# Fitting a minibinder to HPr

The surface that the binder covers on HPr, a phosphocarrier protein from Bacillota, is mostly helical, with adjoining loops and a short stretch of strand. It mixes nonpolar side chains with polar and positively charged ones. The binder is a 70-residue chain with three helices.

Target sequence: MIQFQVTVMVEGGLHARPAALLVNRAAQSQSKITLNKGDKQADGRSILGIMTLGVSQGDSLTVRVEGSDEEHVAEVIQQMFSHSL

Starting binder: GDFNLSEEEKRVVRDVIVYVRDLLRNNGLEEARRQLRSQKKEVKKQPKSRRRLARLLVRVFEDVLDAADQ

Predicted starting complex, target first:
Amino acid sequence: MIQFQVTVMVEGGLHARPAALLVNRAAQSQSKITLNKGDKQADGRSILGIMTLGVSQGDSLTVRVEGSDEEHVAEVIQQMFSHSL
Amino acid sequence: GDFNLSEEEKRVVRDVIVYVRDLLRNNGLEEARRQLRSQKKEVKKQPKSRRRLARLLVRVFEDVLDAADQ
Repeated sequence: MIQFQVTVMVEGGLHARPAALLVNRAAQSQSKITLNKGDKQADGRSILGIMTLGVSQGDSLTVRVEGSDEEHVAEVIQQMFSHSL
Repeated sequence: GDFNLSEEEKRVVRDVIVYVRDLLRNNGLEEARRQLRSQKKEVKKQPKSRRRLARLLVRVFEDVLDAADQ
């Protein structure tokens, strides 16, 4: 299990397009991905779950990745939040 | 409906509409229906405080698919 924090940099927060990018990456992985904003939690494969978190630009999220490819997936997700999210 | 939604909730509703339309364009109706079934399961797992919005978003998802299926 790998857990890390990211800051959402994309203007408008995790709205439809950036949320879909994250869901598509999660769907390609063999790991469970969980996002937390404070005490609100969402499955990384759930587009509606992610959008109901209410994530805005500048918000911090905790990401948890657990599975056979967790190290690779965690690295990819961190890069996504650094460049695209 | 637009019952007493916050501005953030209204934005999320619009985002779901965009997402579902893109899903239909890129992946087709059958894949969109599969995702809807999956999202209905996720609503049941949501805490009570988020469940009403989640159910509304599922209805929006359904409405977009119904419009495309005619």

Every structure and outcome here comes from computation, and nothing about binding has been measured. Each variant is made by replacing binder residues in the best design so far, and is compared with that design. The starting binder has no reliably predicted position on HPr, so it offers no dependable contacts.

## Charged and nonpolar side chains along the binder's helices

Q: What comes of E to D at position 8, in helix 1, with Q to L at position 39, in helix 2?

A: The calculation rates the variant about level with the start, which is kept. Shortening an acid and making an amide site nonpolar leave the binder's placement unresolved.

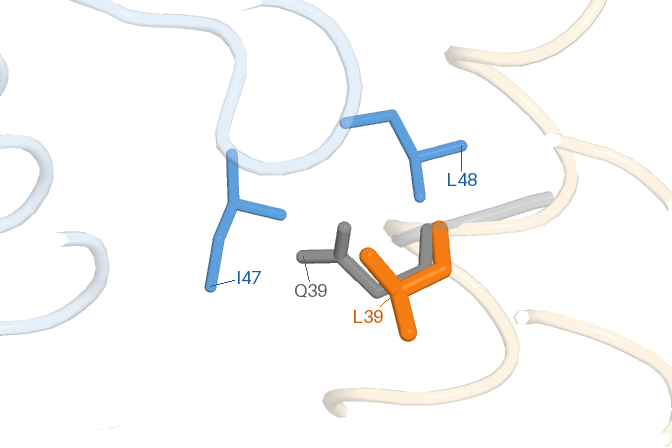
Q to L at position 39 near target I47 and L48, with the old binder laid onto the new pose, the old side chain gray, the new one orange and target residues blue. Only one of the repeated predictions is pictured each time, with dashes for its possible hydrogen bonds; the text goes by what most predictions agree on, which may be fewer bonds.

Q: How does the binder fare with R to E at position 11 and D to N at position 15 in helix 1, plus R to E at position 50 and V to M at position 58 in helix 3?

A: This combination is disfavored. The charge reversals make the binder more negative overall, but neither version settles on the target, so contacts cannot explain the decline.

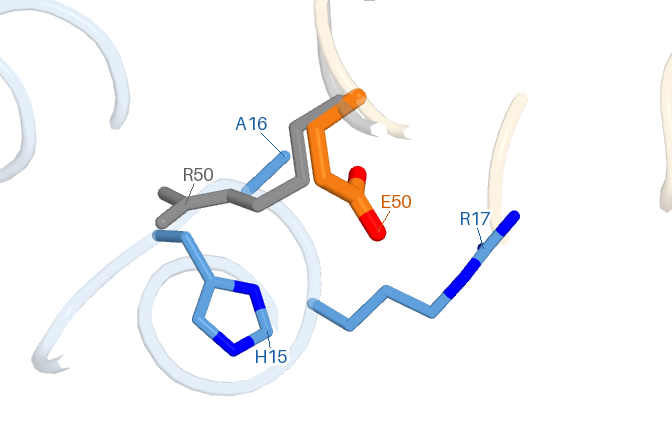
R to E at position 50, with target H15, A16 and R17 and the old binder overlaid on the new pose.

Q: What about D to E at position 22, in helix 1, on its own?

A: It makes little difference. The side chain keeps its negative charge and gains reach, while the binder's position stays uncertain.

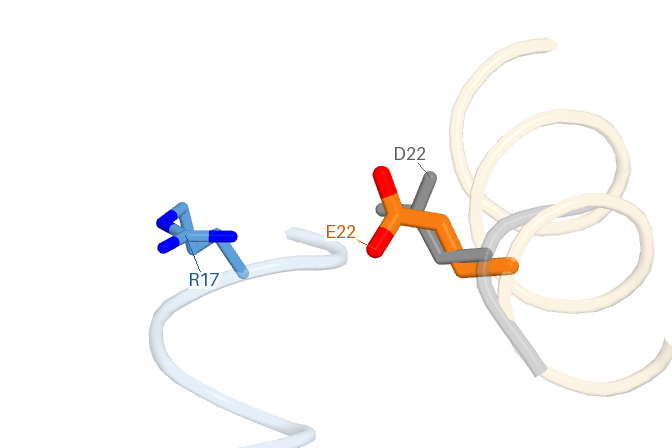
D to E at position 22, shown with target R17.

Q: What follows from D to F at position 2, in the opening loop, and S to E at position 49, in helix 3?

A: The calculation has no real preference. An acid is lost at one site and gained at another, and even with the added aromatic ring no definite interface emerges.

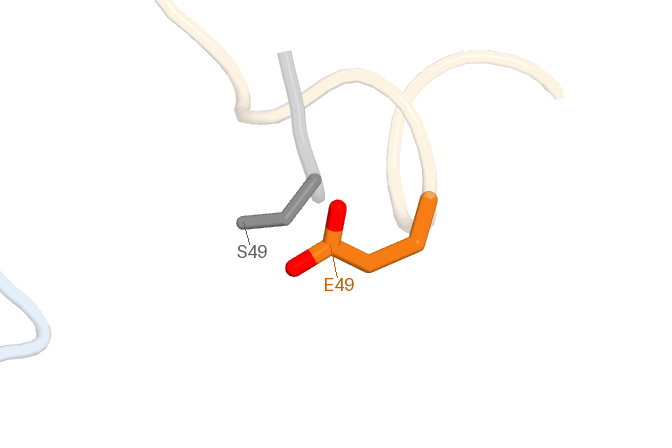
S to E at position 49, with no target residue near enough to draw.

Q: How does E to A at position 8 fare alongside L to N at position 57, in helix 3?

A: The pair is disfavored. Asparagine is more polar than leucine and less suited to a helix, which may matter, but there are no trustworthy contacts to check this against.

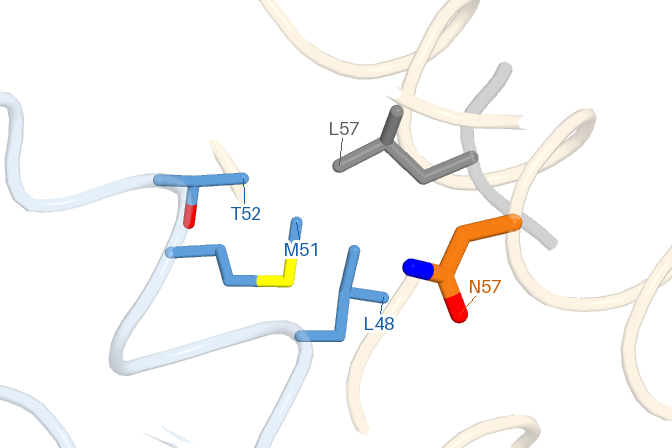
L to N at position 57, with target L48, M51 and T52.

Q: Suppose helix 1 takes E to L at position 8, Y to F at position 19 and D to R at position 22, while helix 3 takes R to V at position 50. What happens?

A: The calculation disfavors the variant. Positions 8 and 50 lose their charges, 19 loses a hydroxyl and 22 turns positive. With placement doubtful before and after, the cause stays open.

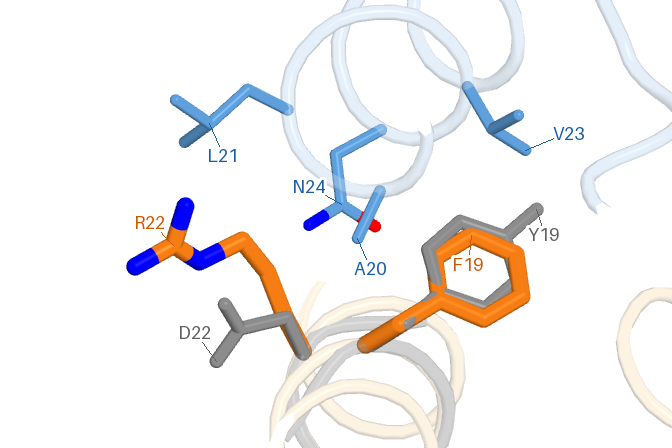
Y to F at position 19 and D to R at position 22, with target A20, L21, V23 and N24 and the old binder superposed on the new pose.

Q: And Y to F at position 19 paired with D to G at position 22?

A: This is disfavored too, again without a dependable pose. Glycine removes a charge and can loosen a helix, but its effect cannot be separated from that of the missing tyrosine hydroxyl.

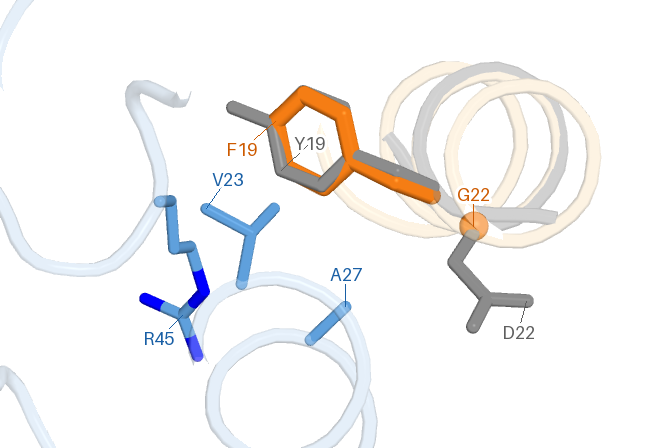
Y to F at position 19 and D to G at position 22, with target V23, A27 and R45 and the old binder laid onto the new pose.

Q: What is the effect of E to Q at position 8 and D to S at position 15?

A: The outcome is essentially unchanged. Trading these helix 1 acids for neutral polar residues is tolerated, at least in a binder that has no settled place on HPr.

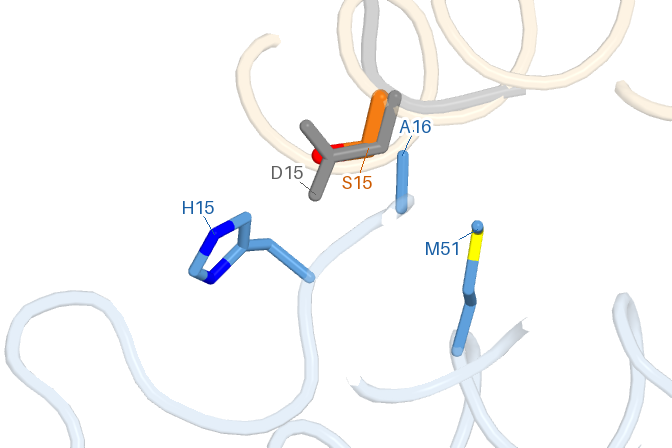
D to S at position 15, with target H15, A16 and M51.

Q: How is E to D at position 8 received together with Y to M at position 19?

A: The variant is disfavored, and its docking remains unclear. The same replacement at position 8 appears in an earlier neutral pair, so suspicion falls on exchanging the rigid ring for flexible methionine, though that is an inference.

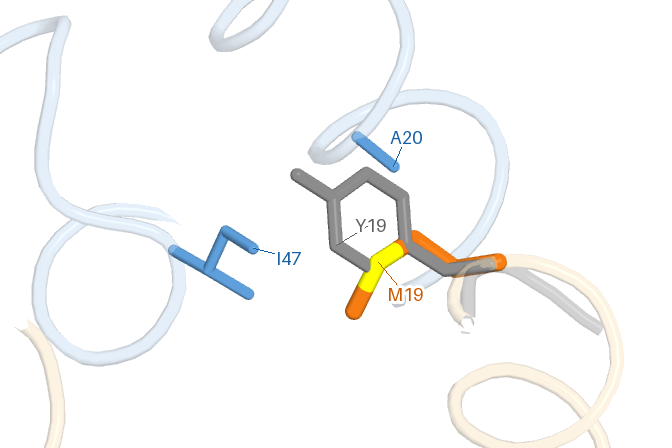
Y to M at position 19, with target A20 and I47 and the old binder overlaid on the new pose.

Q: What results from E to K at position 8, D to G at position 15 and Y to S at position 19 in helix 1, with L to Y at position 57 in helix 3?

A: The set is disfavored by the calculation. Helix 1 gives up two acids and a ring while helix 3 gains bulk, but with no firm placement, no contact accounts for the result.

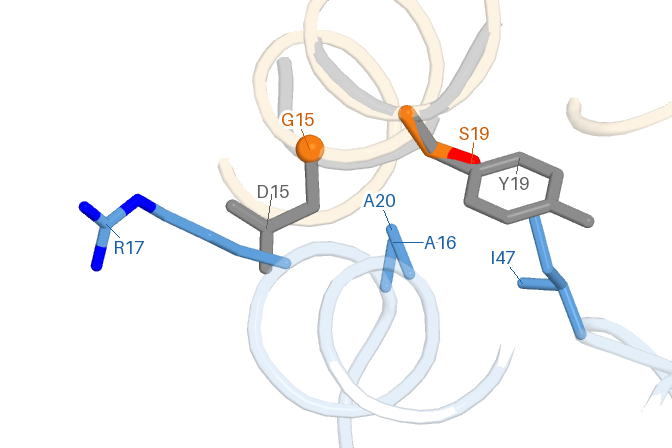
Y to S at position 19 and D to G at position 15, with target A16, R17, A20 and I47 and the old binder superposed on the new pose.

Q: What does R to P at position 25, in helix 1, do alone?

A: The calculation disfavors it, so the start is still the best design so far. No reliable contacts are available, but proline lacks the backbone NH used in helical hydrogen bonding and plausibly disturbs the helix.

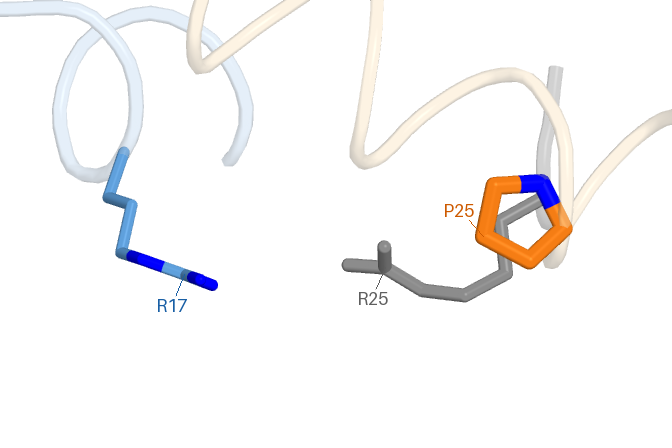
R to P at position 25, with target R17.

## The surface around target M51

Q: What happens with V to G at position 16, in helix 1?

A: The variant is strongly favored and becomes the best design so far. The binder now takes a definite predicted position, in which its G16 just grazes target M51. As the only replacement, it earns the credit, yet so faint a contact is unlikely to be the reason. More plausibly, removing the branched valine makes room for helix 1 to lie close to the target.

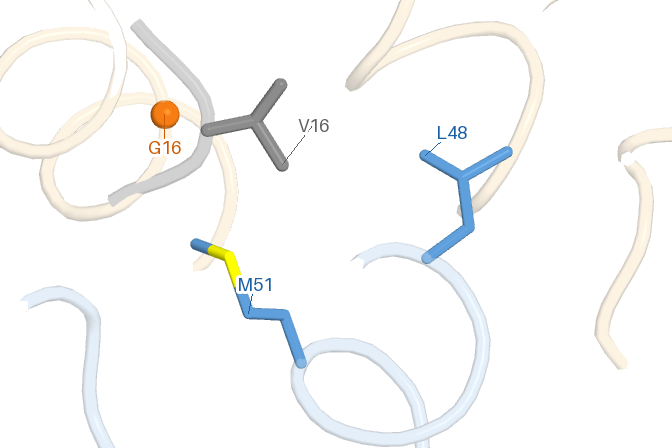
V to G at position 16, with target L48 and M51.

Q: With G16 in place, what comes of V to L at position 12, in helix 1, and V to T at position 60, in helix 3?

A: The calculation favors the pair by a wide margin, and both replacements are carried forward. Binder V12 only brushes target M51, whereas the longer leucine rests against it, a good match of nonpolar side chains. Position 60 has no lasting target contact in either form. Elsewhere, binder E42 gains a hydrogen bond to target S46. The contacts point to L12, although the two replacements are not tested apart.

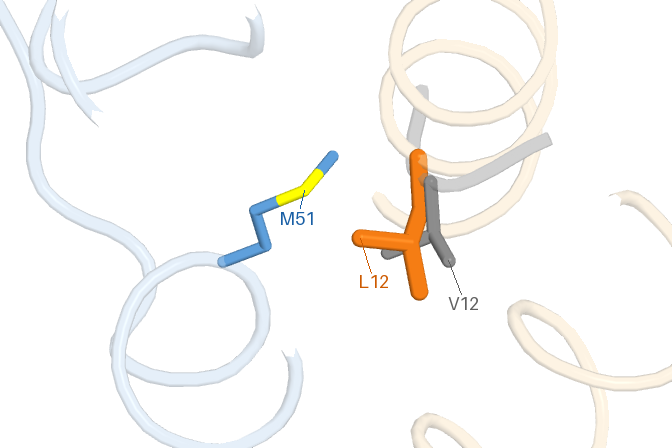
V to L at position 12, with target M51.

Q: How does D to I at position 15, in helix 1, fare with L to T at position 57, in helix 3?

A: It is heavily disfavored. Beforehand, binder D15 lies against target H15, A16 and M51, and binder L57 against target L48 and M51. Afterwards the binder has no dependable position. Threonine may be too short and polar for that nonpolar patch, and isoleucine may suit the histidine's surroundings less well than aspartate. Either or both could be responsible.

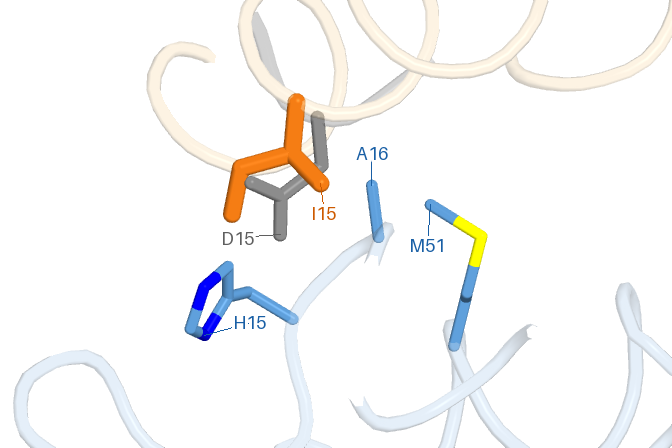
D to I at position 15, with target H15, A16 and M51 and the variant laid onto the earlier design's pose.

## Target A20, I47 and the edge near T52

Q: What follows from Y to I at position 19, in helix 1, and A to V at position 54, in helix 3?

A: The calculation strongly disfavors them. In the best design so far, binder Y19 covers target A20 and I47, and binder A54 lightly meets target L48 and T52. The variant loses its settled placement. Isoleucine may fail to span the surface that the ring covers, or valine may crowd a spot where alanine just fits.

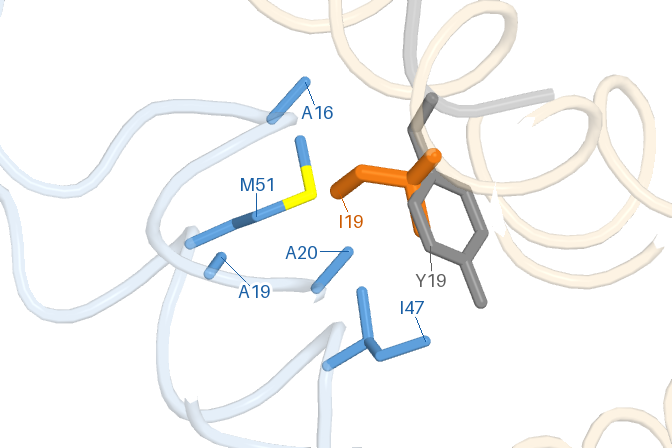
Y to I at position 19, with target A16, A19, A20, I47 and M51.

Q: Suppose helix 1 takes V to I at position 18, and helix 3 takes R to Q at position 50, L to G at position 53 and A to K at position 67. What is the outcome?

A: The variant is favored, and all four replacements pass into the best design so far. Binder R50 leans on target T52 and hydrogen bonds to the backbone of target Q41. Glutamine keeps both contacts, adds hydrogen bonds to target T52 and the backbone of target G49, and lies against target K40. A neutral amide can both donate and accept hydrogen bonds, and may sit beside lysine more easily than arginine does.

Binder G53 only skims target T52, which L53 presses against, while binder A54 now nestles against target L48. Binder I18 keeps valine's contact with target A16 but loses that with R17, and position 67 has no steady contact before or after. Q50 is the most visible gain, but its share is not isolated.

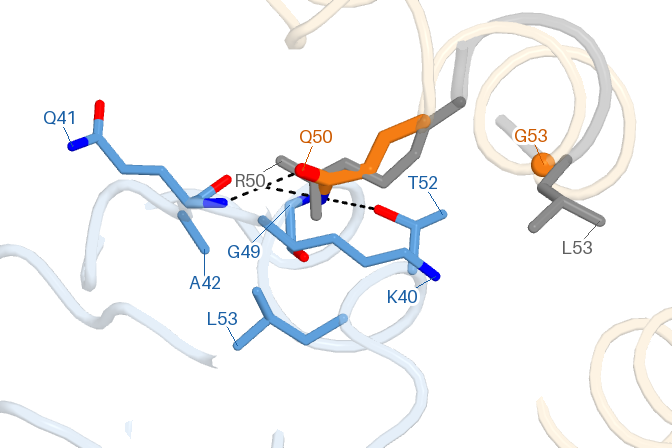
R to Q at position 50 and L to G at position 53, with target K40, Q41, A42, G49, T52 and L53.

## The side bearing target H15, A16 and R17

Q: What comes of L to Y at position 12, D to N at position 15 and I to L at position 18 in helix 1, with P to F at position 47 in a loop?

A: This set is disfavored by a large margin. Binder L12 sits against target M51, but tyrosine instead meets target T52 and hydrogen bonds to its backbone. Binder N15 still rests on target H15, and L18 makes less contact with target A16 than I18 does. Binder F47 engages target Q41 more fully than proline, and binder E8 gains a salt bridge with target K40. These gains may fail to repay the lost nonpolar fit at M51 and A16, or the lost charge at position 15.

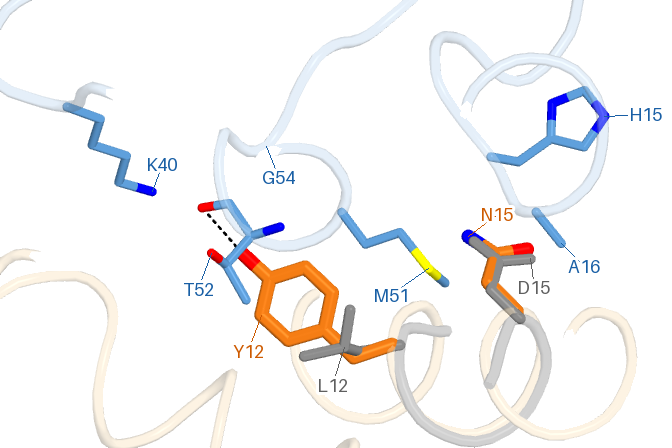
L to Y at position 12 and D to N at position 15, with target H15, A16, K40, M51, T52 and G54.

Q: What about D to E at position 15, Y to F at position 19 and D to S at position 22 in helix 1, with E to K at position 42 in helix 2?

A: The calculation strongly disfavors the variant. Binder D22 forms a salt bridge with target R17, whereas serine makes no lasting contact. Binder F19 covers target A20 and I47 as tyrosine does, and binder E15 stays on target H15 while adding a hydrogen bond to the backbone of A16. Position 42 trades a faint touch on target L48 for a salt bridge with target D43. Binder Q39 also gains a hydrogen bond to target S46, and binder F61 a contact with target I47. The broken bridge to R17 is the clearest loss and a likely cause, though the other replacements may contribute.

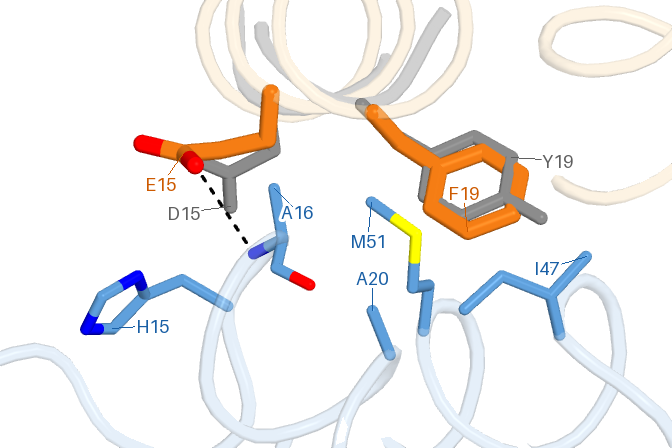
Y to F at position 19 and D to E at position 15, with target H15, A16, A20, I47 and M51.

## The whole interface

The best design overall carries L12, G16, I18, Q50, G53, T60 and K67. It is strongly favored over the start, and its interface is predicted with confidence.

Final binder: GDFNLSEEEKRLVRDGIIYVRDLLRNNGLEEARRQLRSQKKEVKKQPKSQRRGARLLVRTFEDVLDKADQ

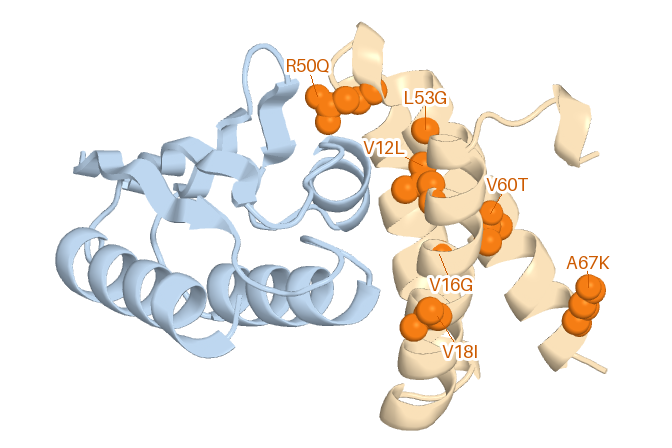
The final complex, with the target pale blue, the binder pale orange and the side chains that differ from the start as orange spheres.

The predictions favor close nonpolar cover of target I47, L48 and M51. Binder L12 and L57 meet M51, binder A54, L57, V58 and F61 gather around L48, and binder Q39 lies against I47 and L48. The ring of binder Y19 spans target A20 and I47, while binder I18 rests on target A16. Room seems to matter too: glycine in place of valine at position 16 is the one replacement shown to help by itself.

Around that center, the predictions favor matched polar partners: aspartate at 22 for target R17, aspartate at 15 beside target H15, glutamine at 46 for target S46, and glutamine at 50 for target T52 and the backbone of Q41 and G49. They disfavor variants that remove the acid at 22, replace Y19 or L57, or put tyrosine at 12, although each of those changes comes with others. Proline at 25 is disfavored on its own. Extra hydrogen bonds and salt bridges do not rescue the variants that give up the fit of position 12 against M51 or the bridge to R17.